Mutating a minibinder against FliT

The binder covers a largely helical surface of the flagellar protein FliT from Candidatus Caldatribacterium, where hydrophobic side chains lie among charged and polar ones. Every structure and binding effect described here is computed, not measured.

The target sequence is MGREPLELLEELLKVTLEMHGEVLAGSLDRLPEYLTARQHLIDALGPLLQELGDADRSQALALLREIVEKDEEVRHWVEELLKRELTSLKEGQRTVQAMRAFRENLGGSASSRFIESEG

The starting binder, 73 residues long, is MSFEEALRRFREADDDDAEEFYIELLEAALDEIRSGPDASSPLANNSVLAAAIDAFKARRRLRRIRRRRRRRR

Folding the sequences together gives this model.
Amino acid sequence: MGREPLELLEELLKVTLEMHGEVLAGSLDRLPEYLTARQHLIDALGPLLQELGDADRSQALALLREIVEKDEEVRHWVEELLKRELTSLKEGQRTVQAMRAFRENLGGSASSRFIESEG
Amino acid sequence: MSFEEALRRFREADDDDAEEFYIELLEAALDEIRSGPDASSPLANNSVLAAAIDAFKARRRLRRIRRRRRRRR
């Protein structure tokens, strides 16, 4: 035990805000460290939240709302990064395939093998 | 296909097929984010973000393979 549940929630919010700032700046390098720290705090909070009095529950819910809100922003940004990476790889594959087909046709006739990929 | 299965397939893929399996890995990571639990729990969000990190870390292997092929020895 040793730590109050509101103190742990405040620490969880602090780590979440640091994670949020780093991710929005475009860096994922320290994200595993943030997720590990968050996991330890979440695990410690479970039994302690059952001991909260009514007055502390209002503050705990406010902290959780902020954490969840920042989590959603991080999740959205990471989704956009994944989408951009996927699009880039698929466009690169089509370009390489087009260049190979073009090279194979340079040794002979003007007939071309166009890539028939888009409707 | 689950993210864990896609990650295993990418790790086992030949270097020649690695890019195709990496695309499947990215698609699985996107599926995890879109279909995963809503943000009512920070724990659920942790596992979704962990999958995305694993996909981005796997990108480094793919970039090394492509750079080696371009250099030619």

At the start, the binder's second helix lies along the target from R75 to Q93, while its third helix reaches target residues including M19, L35, R38 and D71. Each candidate is made from the best design so far and compared with it.

Does N45->F/N46->Q bring about stronger binding than that of the starting design?

Prediction: No, binding is about the same. In the third helix, N45 touches only target D71, whereas F45 also spreads over M19, L35, R38, V74 and R75. Q46 retains the hydrogen bonds to target R38 and the L35 backbone, and adds one to Q39. Binder L49 loses target V74, however, so the ring may partly displace a neighbour. Neither mutation is kept.

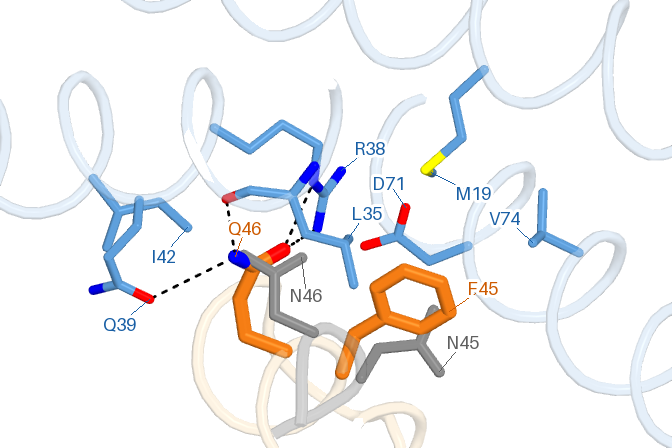
N45->F/N46->Q near target L35, R38 and D71, with old side chains gray, new ones orange and target residues blue. Dashes in these pictures mark polar contacts in a single prediction; a bond that most other predictions lack is treated as absent in the text.

By your best estimate, does L30->I strengthen, weaken or preserve binding?

Prediction: It roughly preserves it. Both side chains sit in the second helix against target E79, L82 and K83, and their similar size and hydrophobicity probably make them interchangeable. L30 stays.

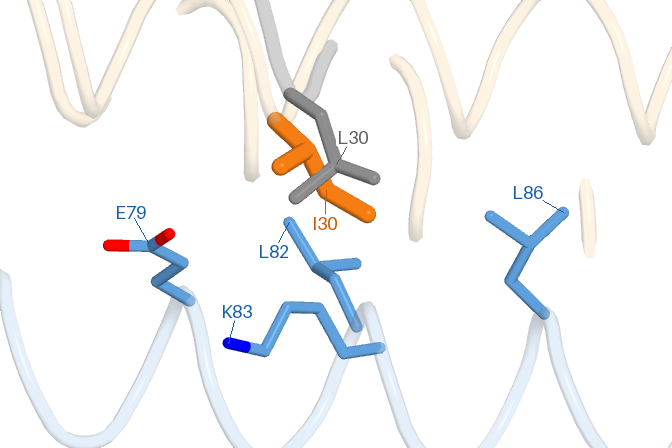
L30->I beside target E79, L82, K83 and L86.

Does A55->V reduce binding to the target?

Prediction: No, it increases it, and V55 is carried forward. Alanine and valine alike only graze target L82 from the third helix, so the benefit may be indirect. Binder Y22 gains packing and a hydrogen bond with target E85, and binder V48 meets target R75, although binder I23 leaves target L86.

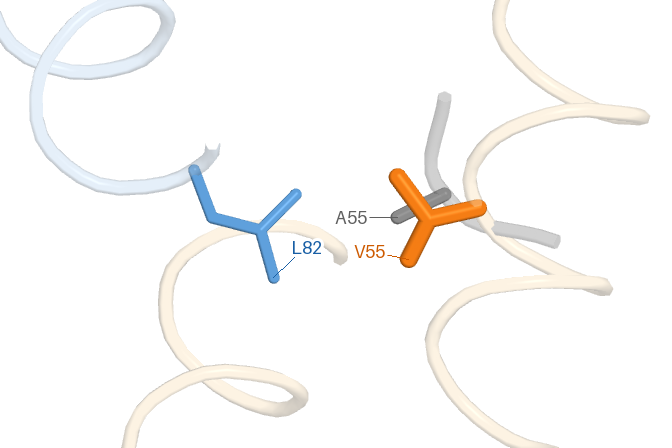
A55->V next to target L82.

In the model, does P42->L/L49->F tighten or loosen the complex?

Prediction: It loosens it, and the pair is dropped. Both positions are in the third helix. Proline rests on target I67 and V68, but leucine trades these for target I42. F49 keeps target M19, L35 and V74, loses V78 and adds R38, D71 and R75. This candidate alone cannot show which mutation is costly.

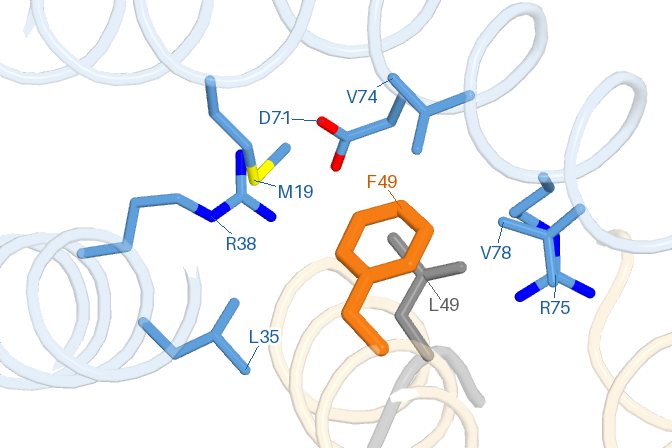
L49->F among target M19, L35, V74 and R75.

How is binding affected by P42->W/L49->K?

Prediction: Negatively, so neither is kept. The binder shifts, and W42 lies on target R75 instead of I67 and V68. K49 hydrogen-bonds to target Q39, abandoning the M19, L35, V74 and V78 pocket, while binder N46 loses its bonds to target L35 and R38. A charge probably suits that greasy pocket poorly, though the bulky tryptophan may share the blame.

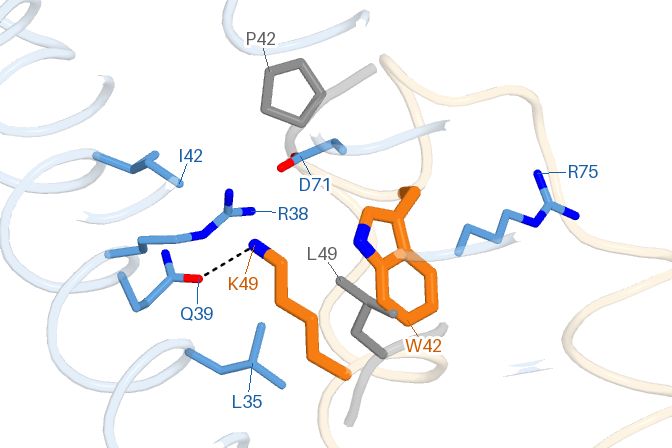
P42->W/L49->K near target L35, Q39 and R75, with the old binder laid onto the new pose.

Does N46->L/R60->M give stronger binding than the best design so far?

Prediction: No, binding weakens, and both are discarded. N46 now hydrogen-bonds to target R38, Q39 and the L35 backbone. Leucine has no polar group to do this and merely touches target I42. Further along the third helix, R60 only brushes target D29 and M60 makes no lasting contact. The lost hydrogen bonds are the likelier cause.

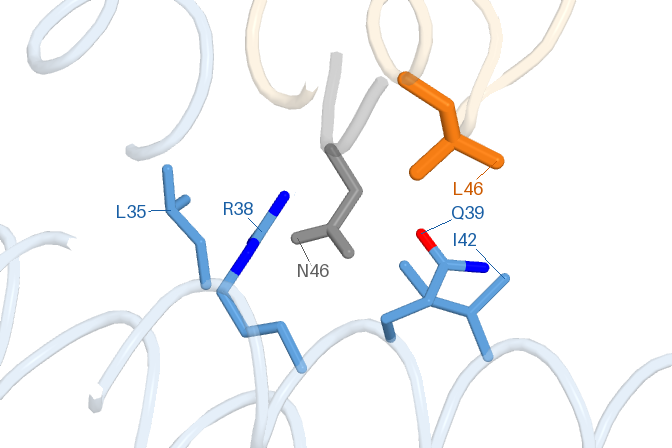
N46->L beside target L35, R38, Q39 and I42.

Would you estimate that E19->R/A39->L strengthens, weakens or preserves binding?

Prediction: It weakens it greatly, and the pair is dropped. Beforehand, E19 in the second helix skims target L89, and A39 in the loop sits against target R75. Afterwards the binder has no reliable placement, so contacts cannot tell whether the charge reversal, the larger loop residue or both are responsible.

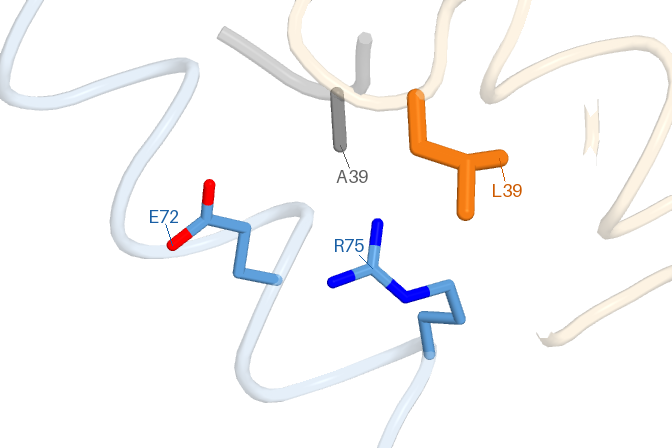
A39->L near target E72 and R75.

Does N45->R reduce binding?

Prediction: Yes, it reduces it, so N45 stays. Asparagine here hydrogen-bonds to the side chain and backbone of target D71. Arginine forms a salt bridge with target E72 instead, but brings its positive charge close to target R75. Binder P42 also loses target I67, and binder V48 loses R75. The salt bridge apparently cannot repay these costs.

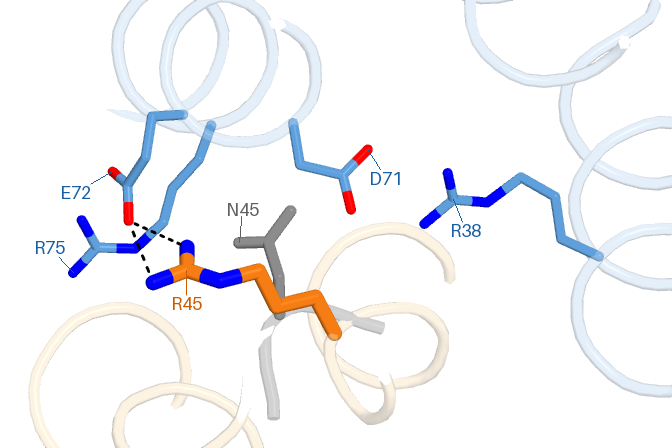
N45->R among target R38, D71, E72 and R75.

Does N46->S tighten or loosen the modelled complex?

Prediction: It loosens it, and serine is not kept. S46 still hydrogen-bonds to target R38, but no longer to Q39 or the L35 backbone. Polarity alone seems insufficient here, since the side chain also needs the reach and the groups to engage these partners together.

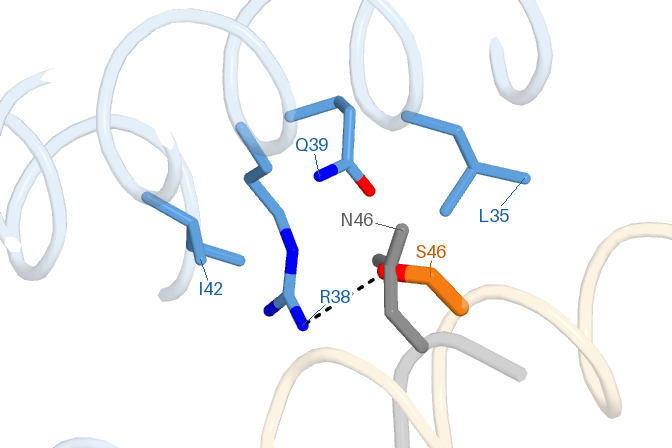
N46->S facing target L35, R38 and Q39.

How does L49->F by itself affect binding?

Prediction: Very positively, and F49 is carried forward. Like leucine, it contacts target M19, L35 and V74, but it exchanges V78 for D71 and R75. Binder N45 also gains a hydrogen bond to target R75. The broad ring probably fills the pocket more fully. This suggests that P42->L was the liability when the two came together.

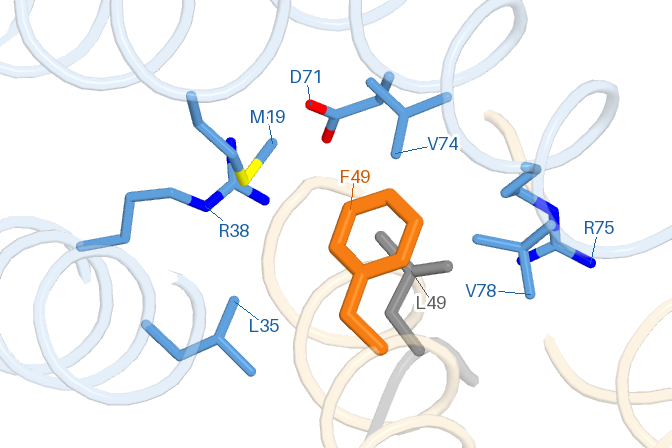
L49->F among target M19, L35, D71, V74 and R75.

Does I23->T bring about stronger binding than that of the best design so far?

Prediction: No, binding weakens, and I23 stays. From the second helix, isoleucine lies against target L89 and Q93. Threonine gives up that packing for a hydrogen bond to Q93. At the rim of an interface, where water competes for polar groups, such a bond may be worth less than covering a leucine.

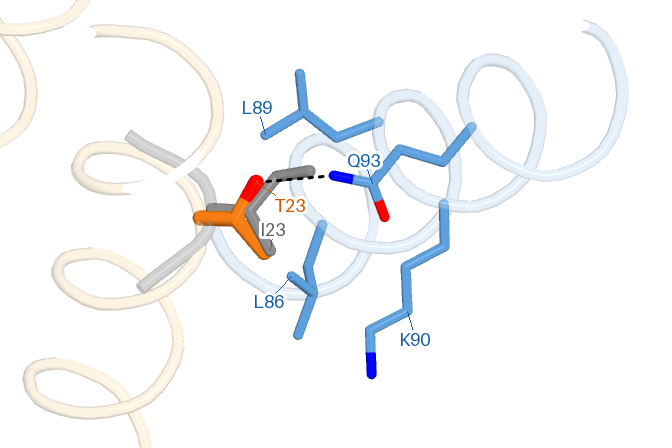
I23->T near target L86, L89 and Q93.

By your best estimate, does N45->Y/N46->Q strengthen, weaken or preserve binding?

Prediction: It strengthens it, and both are carried forward. Y45 gives up asparagine's hydrogen bonds to target D71 and R75, but lies across D71, E72 and R75 and hydrogen-bonds to E72. Q46 keeps the bonds to target R38, Q39 and the L35 backbone while extending to I42. Broader packing with polar pairing intact is a plausible explanation. Neither mutation is isolated, and Q46 gave no clear gain alongside F45 in the starting design.

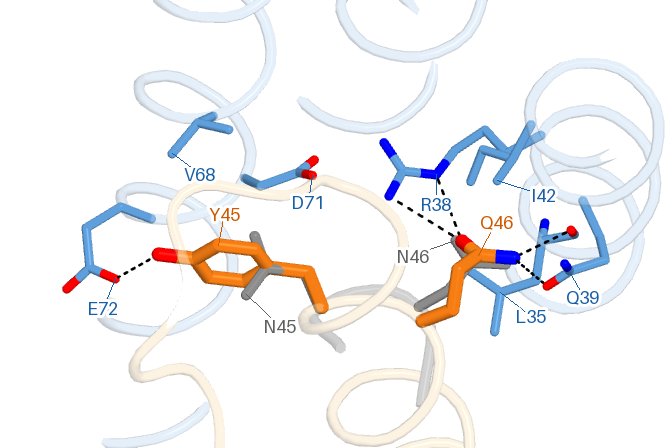
N45->Y/N46->Q near target L35, R38, Q39, D71 and E72.

Does R59->L reduce binding to the target?

Prediction: Yes, it reduces it, so R59 stays. Arginine, in the third helix, both leans on target E85 and forms a salt bridge with it. Leucine keeps the touch without the charge pairing, which probably accounts for the loss.

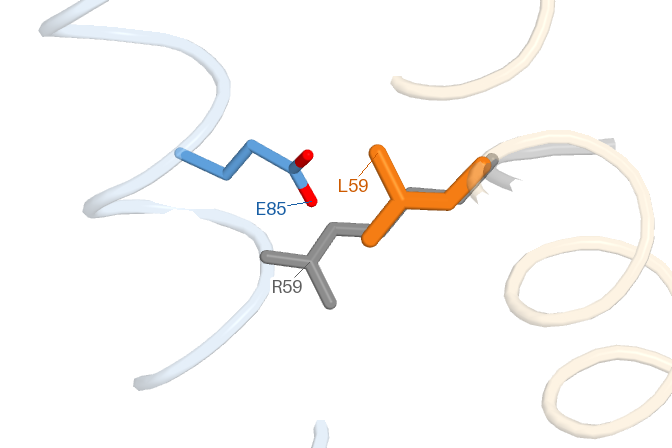
R59->L opposite target E85.

In the model, does A39->Q tighten or loosen the complex?

Prediction: Neither, as the complex is about as tight as before. In the current design, neither alanine nor glutamine at this loop position holds a contact with the target. A larger polar residue is tolerated here, though that does not settle the earlier leucine's role. A39 stays.

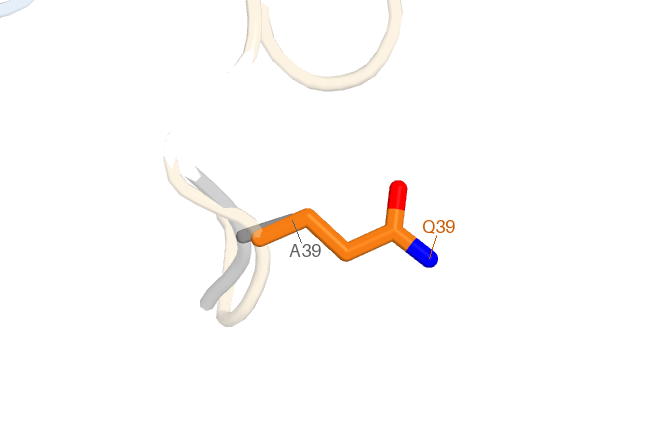
A39->Q, with no target residue close enough to be drawn.

How is binding affected by Y22->H/R34->N?

Prediction: Very negatively, and both are discarded. In the second helix, H22 keeps target L89 but loses tyrosine's packing and hydrogen bond with E85. N34 replaces arginine's packing and salt bridge with target E79 by a hydrogen bond. Relieving the like-charge approach to target K83 evidently does not compensate. Both shorter side chains lose some grip on a glutamate, and their shares cannot be separated.

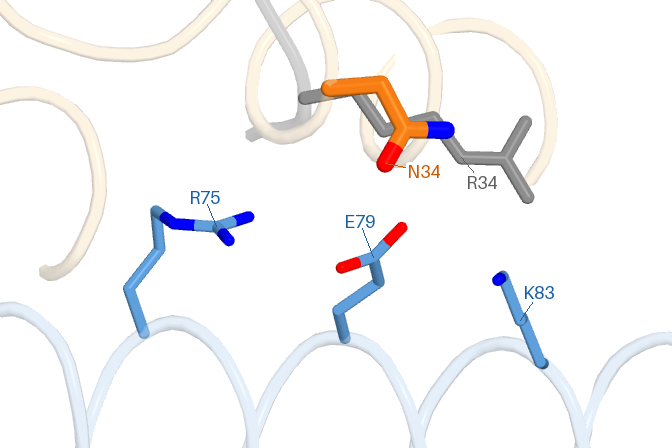
R34->N near target R75, E79 and K83.

Does P37->A give stronger binding than the best design so far?

Prediction: Yes, stronger binding results, and A37 is carried forward. Both residues touch target R75 from the loop. The difference appears next door, where the backbone of binder D38 gains a hydrogen bond to target E72, despite bringing like charges together. Removing proline's rigid ring may let the loop settle more comfortably.

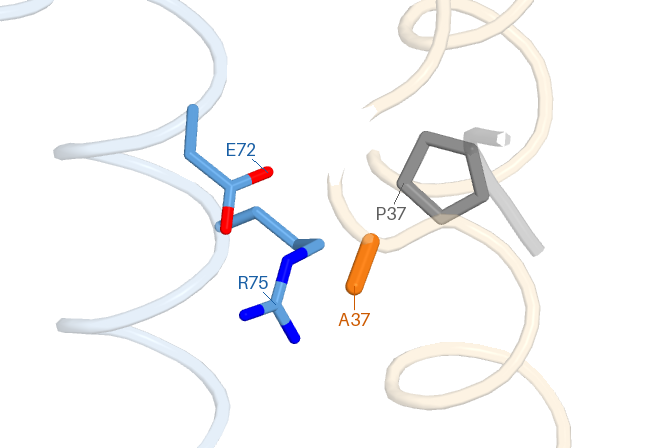
P37->A near target E72 and R75, with the old binder laid onto the new pose.

Would you estimate that R61->A strengthens, weakens or preserves binding?

Prediction: It roughly preserves it. This third-helix position makes no persistent contact with the target as either residue, so removing the charge probably costs the interface little. R61 stays.

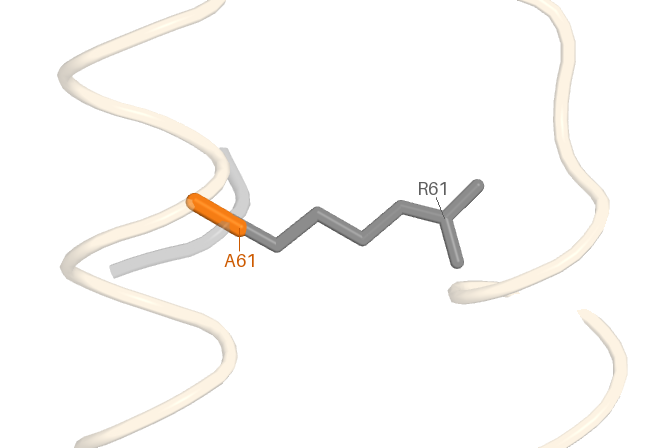
R61->A, with no target residue near enough to be drawn.

Does A50->S reduce binding?

Prediction: No, binding holds about level. Both small side chains only skim target L35 from the third helix, and the added hydroxyl finds no partner on the target. A50 stays.

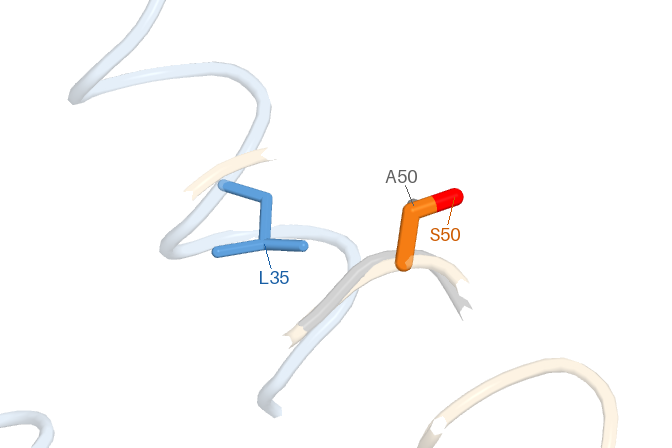
A50->S next to target L35.

Does S40->G/I53->V tighten or loosen the modelled complex?

Prediction: Neither to any clear degree, and the pair is not kept. Loop position 40 just brushes target V68 before and after. In the third helix, the shorter V53 retains target L31 and P32 but loses L35. That contact may be dispensable, unless the glycine offsets its loss.

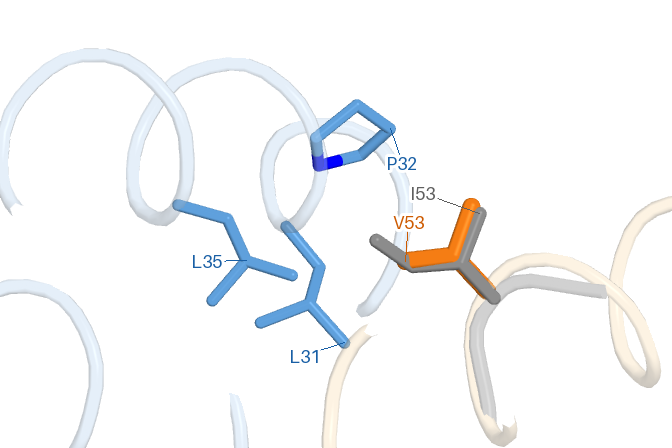
I53->V beside target L31, P32 and L35.

The best design overall carries P37->A/N45->Y/N46->Q/L49->F/A55->V. It is predicted to bind far better than the start, with a confidently modelled interface.

Its sequence is MSFEEALRRFREADDDDAEEFYIELLEAALDEIRSGADASSPLAYQSVFAAAIDVFKARRRLRRIRRRRRRRR

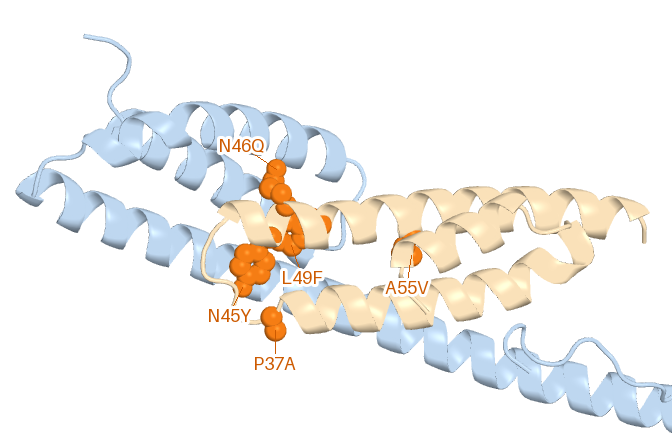
The whole final complex, with the target pale blue, the binder pale orange and side chains that differ from the start as orange spheres.

What does this target want from a binder? The predictions most clearly favor an aromatic ring at binder position 49, in the pocket formed by target M19, L35 and V74. Beside it they favor an amide at 46 that reaches target R38, Q39 and the L35 backbone, with Q46 and Y45 succeeding as a pair. Proline appears to suit position 42, against target I67 and V68. Alanine at loop position 37 and valine at 55 are also favored, perhaps through their effects on other residues.

Toward the other end of the interface, the predictions favor a hydrophobic side chain at binder position 23 against target L89, and leucine or isoleucine at 30 against target L82. They also favor keeping the target's glutamates engaged, with binder R59 and probably Y22 at E85, and probably binder R34 at E79.

The predictions disfavor arginine at binder position 45, serine at 46, threonine at 23 and leucine at 59. Judging from paired mutations, it is also prudent to avoid larger residues at 42, leucine at 46, a charge at 49 and the combination E19->R/A39->L. Extra contacts or a new salt bridge do not ensure better predicted binding when they displace interactions already in place.